Design review of a minibinder for the Salmonella abony repressor of phase 1 flagellin gene

A phenylalanine on a helix, flanked by charged side chains, marks this site on the target, the repressor of phase 1 flagellin gene from Salmonella abony. All structures and outcomes here come from computation, and none reflects a measured affinity.

Target sequence: MECMAVNDISYGREAEIWPRDYSMLARRVQFLRFNDIPVRLVSNNARIIIGYIAKFNPRENLILASDKPKGNKRIEVKLESLAILEELSGNDAFNLSLVPTDEFNLQQYTPSRRDYFSICNKCYKQGVGIKIYMKYGQVLTGKTTGVNACQVGVRTSNGNHMQVMFDWVSRITSSDYAE

Starting binder, 94 residues: GLLSVFRLAIELLEEAGGGTEEFQQAVIDELEDFVDALRDVTIVVADELKRMIRNGNDDWEEFIRFAEEQFDMARRSAERHLREIYEEYLREQQ

In silico complex, binder last:
Amino acid sequence: MECMAVNDISYGREAEIWPRDYSMLARRVQFLRFNDIPVRLVSNNARIIIGYIAKFNPRENLILASDKPKGNKRIEVKLESLAILEELSGNDAFNLSLVPTDEFNLQQYTPSRRDYFSICNKCYKQGVGIKIYMKYGQVLTGKTTGVNACQVGVRTSNGNHMQVMFDWVSRITSSDYAE
Amino acid sequence: GLLSVFRLAIELLEEAGGGTEEFQQAVIDELEDFVDALRDVTIVVADELKRMIRNGNDDWEEFIRFAEEQFDMARRSAERHLREIYEEYLREQQ
Repeated sequence: MECMAVNDISYGREAEIWPRDYSMLARRVQFLRFNDIPVRLVSNNARIIIGYIAKFNPRENLILASDKPKGNKRIEVKLESLAILEELSGNDAFNLSLVPTDEFNLQQYTPSRRDYFSICNKCYKQGVGIKIYMKYGQVLTGKTTGVNACQVGVRTSNGNHMQVMFDWVSRITSSDYAE
Repeated sequence: GLLSVFRLAIELLEEAGGGTEEFQQAVIDELEDFVDALRDVTIVVADELKRMIRNGNDDWEEFIRFAEEQFDMARRSAERHLREIYEEYLREQQ
């Protein structure tokens, strides 16, 4: 166990001690893959990739086919770089429901993944919405659909279901506001 | 079981009288994708069991249901794609 008092100036390093657990992601990915449901992925640098999940290595990456199921245009996304996986089922809007970044100051503090789990789980049990601030500046609002140590499932007001990876989150708060 | 994917592929090849080279290659490609899917499912299932053992979770019946559903999803996907390949072949033959 690493000493948290030495050179550890944020709860972000405590989160790095917590092992990555892609089990919740894997369940969702396999369902989407095998039902040819298209997805929108957002990388940790806000790059957006849209396509069908063609392959999934639960220890390393996703391979998307950007044109059609089983298509030849393939794009790799490393799981450690994945910030958001959004399902594009038939009731979806084409775009994420975004709140402008000017509502959030990214310089406050960086909670650990354990802190994110606690607030998401509390909000889930209370039926209260959450507001998620991504490290790259995007803001999301929605209701939790499930949570583990590494991620939270969120359904936005537009009806899209997404998985948000805590590694790329800078802040989570409860939200009484619609959106 | 998993044998049903191969049985279906054979049945569709027989119904097409072998079909075109394009049809045959599409069937081969789908069978290769199915093998890849099984490899990925096996890793997911094995990792879940390892996690349960490490955490002392002994709900073995729930694990078996989870594993069966994972393989069943892969099977259903492969069968659907094989049928889509055959339906496209039929459309091309009018």

That phenylalanine is target F34, which meets the binder's second helix (including positions 30 to 54) and third helix (including 66 to 85). Each variant is built on and compared with the working design, the best so far. Substituted residues are always the binder's, and the partners they touch are the target's.

Variant 1. F66Q/S77V replaces a ring lying against target R27 and a serine that touches target F34 and hydrogen-bonds to its backbone. We'd expect binding to be far weaker than the starting design's. The binder cannot be placed reliably, so new contacts are unknown. Losing the ring, the hydroxyl or both may be responsible.

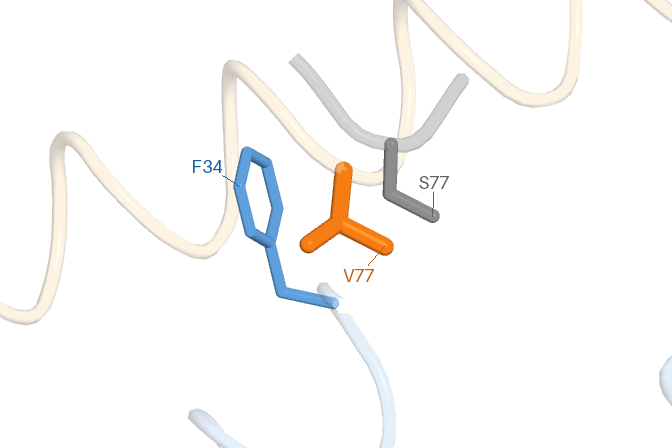
Binder substitution S77V beside target F34, with the old side chain gray, the new one orange and the target blue. Here and below, any dashes link polar atoms that lie close in one sampled model; the text counts only contacts that most of the models share.

Variant 2. D36E/F66D/A74V alters a salt bridge to target K55 and packing against R27 and F34. The predicted effect on binding is strongly unfavorable. E36 keeps the bridge, D66 pairs with R27 and V74 still meets F34, but binder S77 loses its backbone hydrogen bond. A charge pair may be a poor replacement for the ring, or the branched valine may disturb the fit around F34.

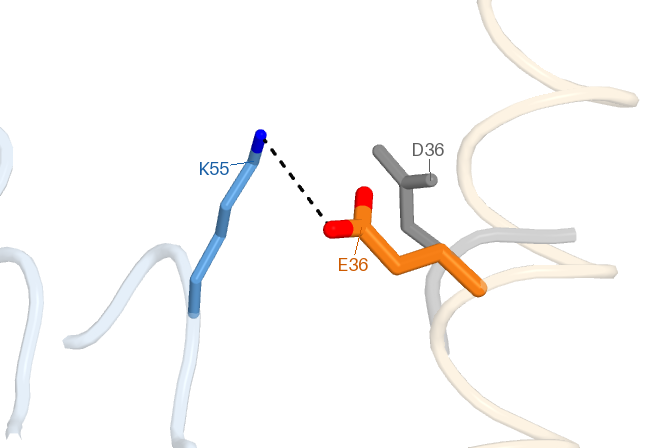
Binder substitution D36E beside target K55.

Variant 3. D33W/D40K/S77M replaces the acids paired with target K70 and R33, along with the serine bonded to F34. Predicted affinity drops steeply. No dependable model of the complex emerges. Plausibly, removing two acids and adding a lysine suits this basic patch badly, and methionine cannot supply the serine's hydrogen bond.

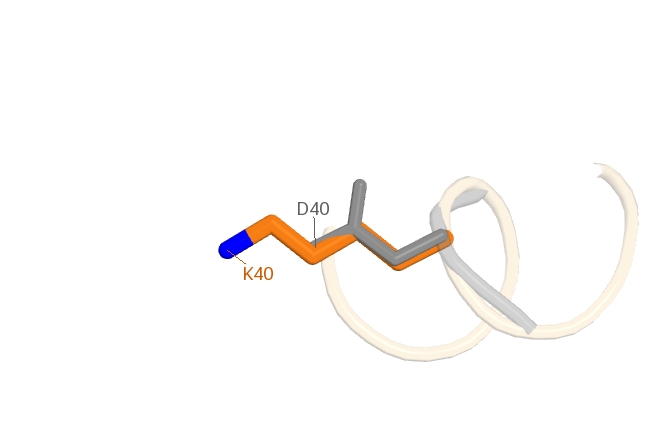
Binder substitution D40K, with the old binder overlaid on the new pose and no target residue near enough to draw.

Variant 4. D40Y/R51Y puts tyrosines in place of residues that form salt bridges with target R33 and D21. We'd expect binding on par with the working design's, so the starting sequence stays. Y40 lies against target F56, N57 and P58, and Y51 against D21 and S23, while binder D33 and D36 take over the pairing with R33. These gains may offset the lost polar contacts.

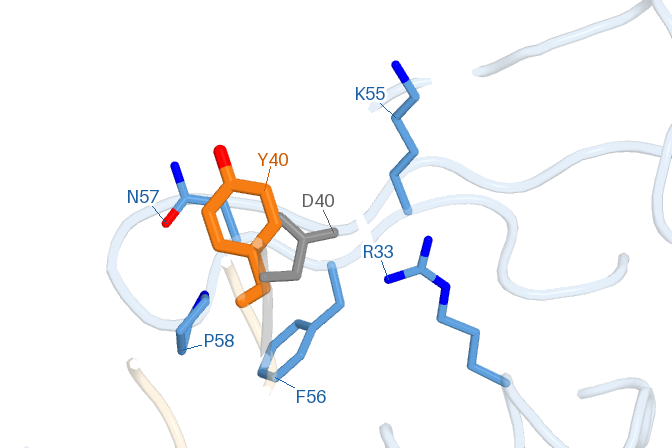
Binder substitution D40Y among target R33, K55, F56, N57 and P58.

Variant 5. D33E/V44L/D47W/R51Y changes the charged partners of target K70, R59 and D21, plus a valine resting on A26 and P58. The computed effect on binding is unfavorable. E33 still touches K70, L44 adds Q30 and W47 meets Y22 and P58, but Y51 only grazes P19 and R20. The added packing apparently fails to repay the lost salt bridges, and binder R39 now sits near the like-charged target K55.

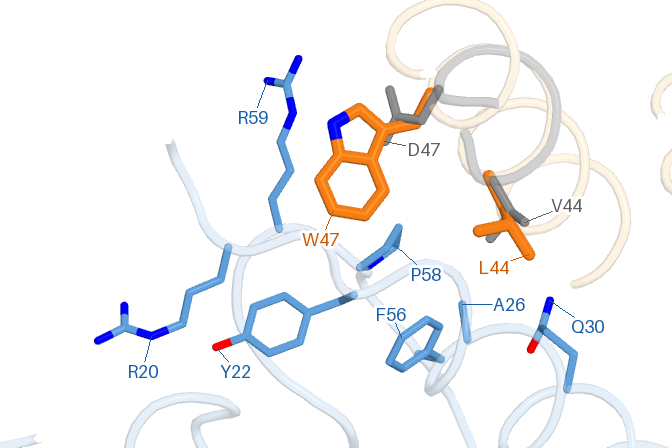
Binder substitutions V44L/D47W near target Y22, A26, Q30, P58 and R59.

Variant 6. D33Y/A37D/K50W replaces an acid paired with target K70, an alanine against F34 and a lysine close to R59. With these substitutions, affinity is predicted to increase, and this becomes the working design. Y33 lies along K70 and hydrogen-bonds to its backbone, D37 bridges to R33 and K70 while still touching F34, and W50 rests against R59. Better charge matching is a likely reason, since an acid enters a basic patch and a repulsion disappears, but no single substitution can be credited.

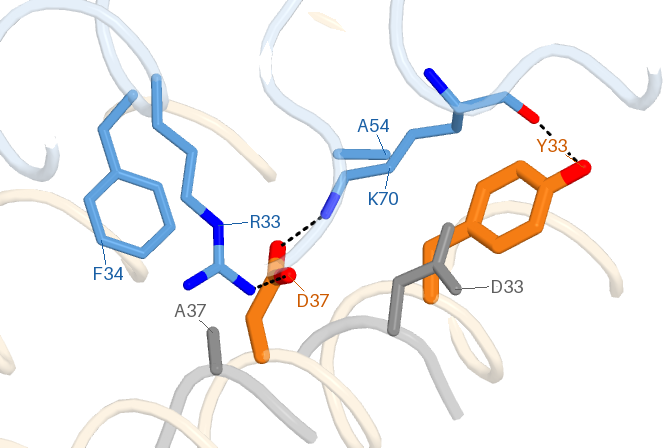
Binder substitutions A37D/D33Y with target R33, F34, A54 and K70.

Variant 7. V41I/D47Y/R54K/S77H changes two neighbors of target F34, an aspartate that touches P58 and pairs with R59, and an arginine brushing P19. We'd expect slightly stronger binding, and all four substitutions carry forward. Y47 fits among target Y22, S23, P58 and R59, hydrogen-bonding to the Y22 backbone. H77 touches F34 and K70 and bonds to target D36, I41 stays on F34, and K54 skims W18. The broader contacts of the two rings may explain the small gain.

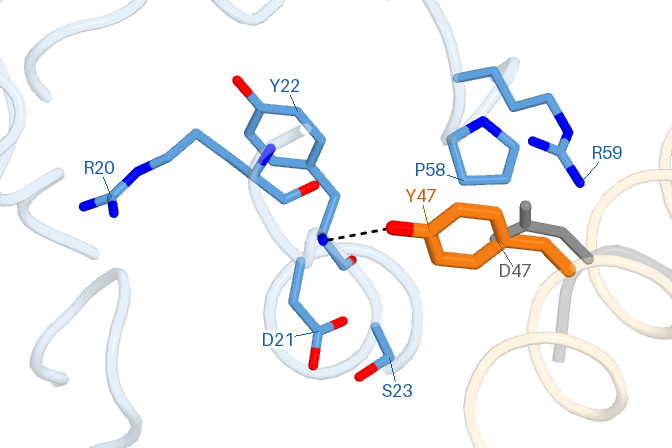
Binder substitution D47Y near target Y22, S23, P58 and R59.

Variant 8. I41V/E48T/R51Y/H77L alters a contact with target F34, salt bridges to R27 and D21, and the histidine bonded to target D36. The modelled effect on binding is strongly unfavorable. V41 and L77 both meet F34, T48 hardly reaches S23, and Y51 bonds to the backbone of P19 and R20. Leucine cannot bond to target D36, and binder R80 loses its hydrogen bond to F34, so poorer polar anchoring here may contribute.

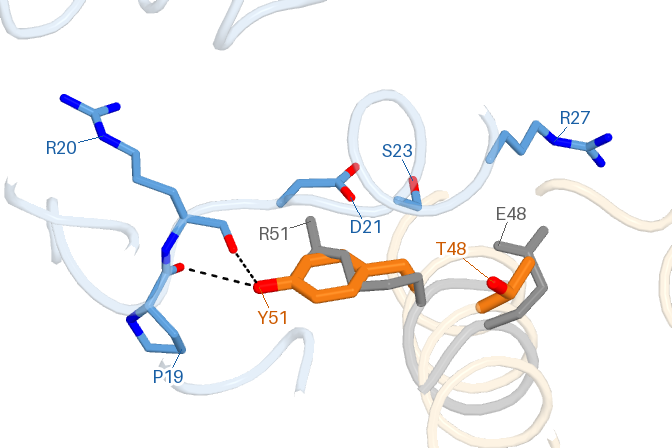
Binder substitutions R51Y/E48T with target P19, R20, D21, S23 and R27.

Variant 9. D37A/Y47D/H77S/A78S returns the partners of target R33, Y22 and D36 to their starting identities and changes an alanine with no lasting target contact. Affinity is expected to decrease. A37 touches F34, D47 regains its bridge to R59, S77 bonds to the F34 backbone, and S78 finds no steady partner. The older contacts seem worth less than the tyrosine's packing and the polar links they replace.

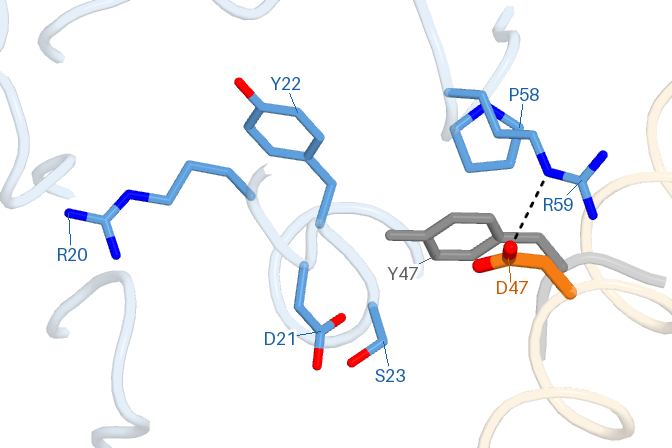
Binder substitution Y47D near target Y22, S23, P58 and R59.

Variant 10. F66D/H77R/I85A replaces the ring on target R27, the histidine touching F34, K70 and D36, and an isoleucine with no steady partner. We'd expect weaker binding than the working design's. D66 and R77 form salt bridges with target R27 and D36, but R77 also approaches the positive R33, and A85 stays out of contact. That repulsion or the missing ring could outweigh the new bridges.

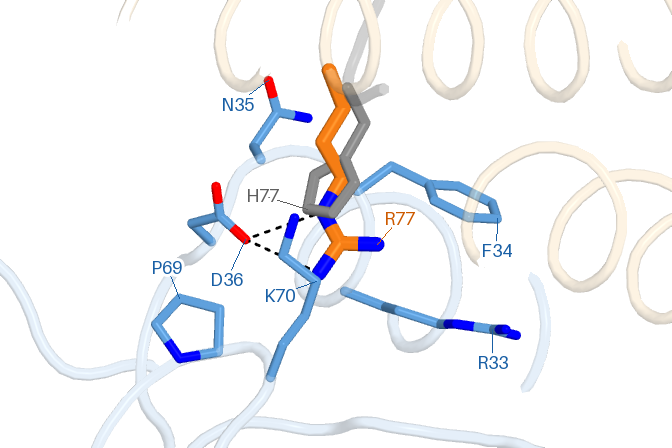
Binder substitution H77R near target R33, F34, D36 and K70.

Variant 11. D37S/R51Q neutralizes the residues paired with target R33 and D21. Predicted affinity stays about where it is, and the working design is kept. S37 still touches F34 and Q51 still touches D21, while binder Y33 gains a hydrogen bond to the backbone of target A54. Neither salt bridge appears essential, perhaps because pairing charges costs them favorable contact with water.

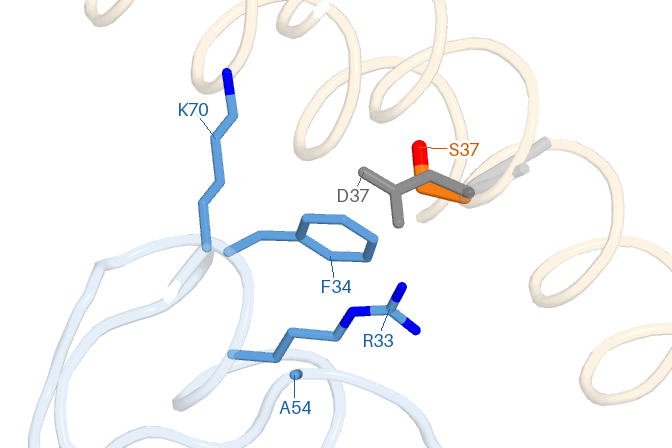
Binder substitution D37S with target R33, F34, A54 and K70.

Variant 12. K54Y/M73W/H77Q changes a lysine skimming target W18, a methionine spanning Q30, F31 and F34, and the histidine bonded to target D36. Affinity is expected to stay roughly level, and the substitutions are not adopted. Y54 bonds to the W18 backbone and touches P19, W73 covers the same residues as the methionine, and Q77 bonds to D36 and the R33 backbone. The replacements around F34 seem to do much the same jobs as their predecessors.

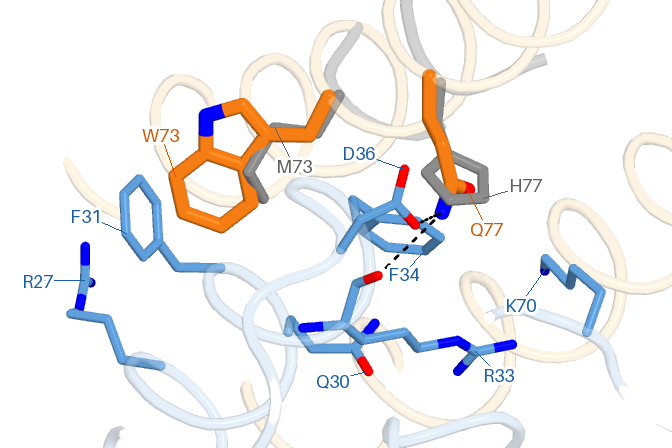
Binder substitutions H77Q/M73W near target Q30, F31, R33, F34 and D36.

Variant 13. Y33D/R51Y/M73Q replaces the tyrosine on target K70, the arginine paired with D21 and the methionine across Q30, F31 and F34. We'd expect this variant to bind more weakly than the working design. D33 still touches K70 and Y51 lies against R20 and D21, bonding to the latter's backbone, but Q73 reaches only F34. Reduced hydrophobic cover is a plausible cause, though the other substitutions may share the cost.

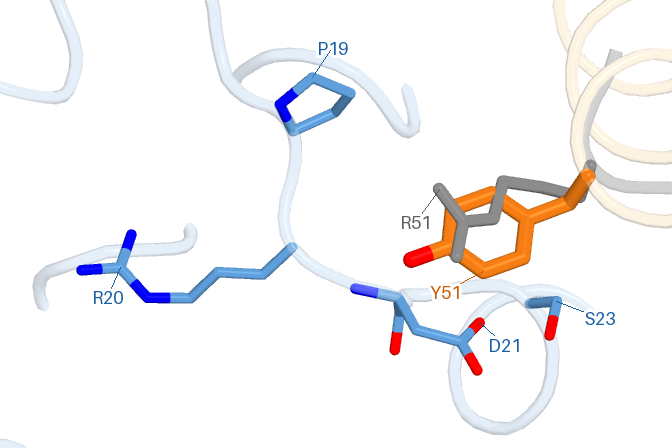
Binder substitution R51Y with target P19, R20, D21 and S23.

Variant 14. E48Q/W50E changes a glutamate paired with target R27 and a tryptophan that now only brushes R59. The predicted effect on binding is slightly favorable, and both substitutions are kept. Q48 touches S23 and bonds to its backbone, E50 forms a salt bridge with R59, and binder N55 gains a hydrogen bond to target D21. An acid probably makes better use of R59 than a loosely placed ring, although the two substitutions are not separated.

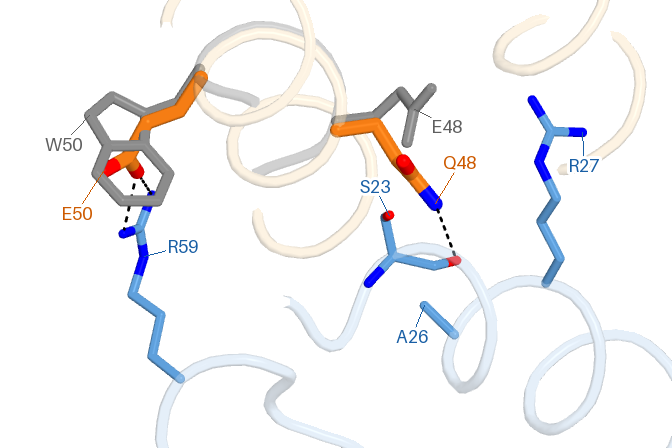
Binder substitutions E48Q/W50E with target S23, A26, R27 and R59.

Variant 14 is the best design overall, carrying D33Y/A37D/V41I/D47Y/E48Q/K50E/R54K/S77H relative to the start. Its interface is modelled with confidence, and its predicted binding is far better than the starting design's.

Final binder: GLLSVFRLAIELLEEAGGGTEEFQQAVIDELEYFVDDLRDITIVVAYQLERMIKNGNDDWEEFIRFAEEQFDMARRHAERHLREIYEEYLREQQ

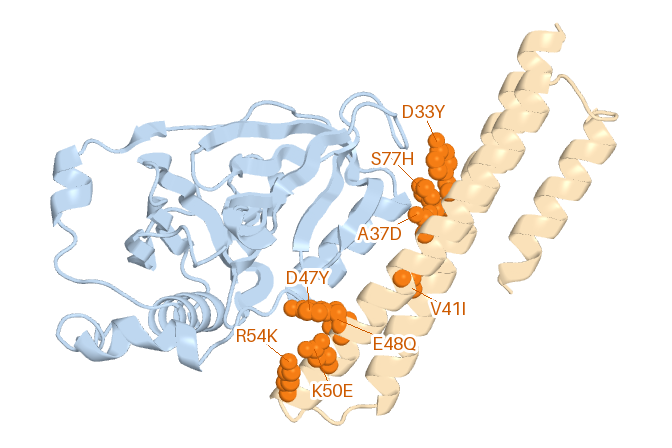
The final complex, with the target pale blue, the binder pale orange and side chains that differ from the start as orange spheres.

The predictions favor a binder that surrounds target F34 with nonpolar side chains, here I41, M73 and A74, and edges them with hydrogen bonds from H77, R80 and H81. Binder position 73 appears to need a large hydrophobic residue, and 77 an uncharged hydrogen-bond donor such as histidine or glutamine. Around target P58, the favored arrangement is binder I43 and V44 with a tyrosine at 47 that also reaches the Y22 backbone. The target's basic R33, K55, R59 and K70 are met by acids at binder positions 30, 37, 40 and 50 and a tyrosine at 33, though the acids at 37 and 40 seem replaceable.

The predictions argue against adding positive charge near those basic residues, replacing binder F66 with a polar residue, or putting valine, methionine or leucine at 77. Every variant combines substitutions, so these preferences for single positions remain inferences.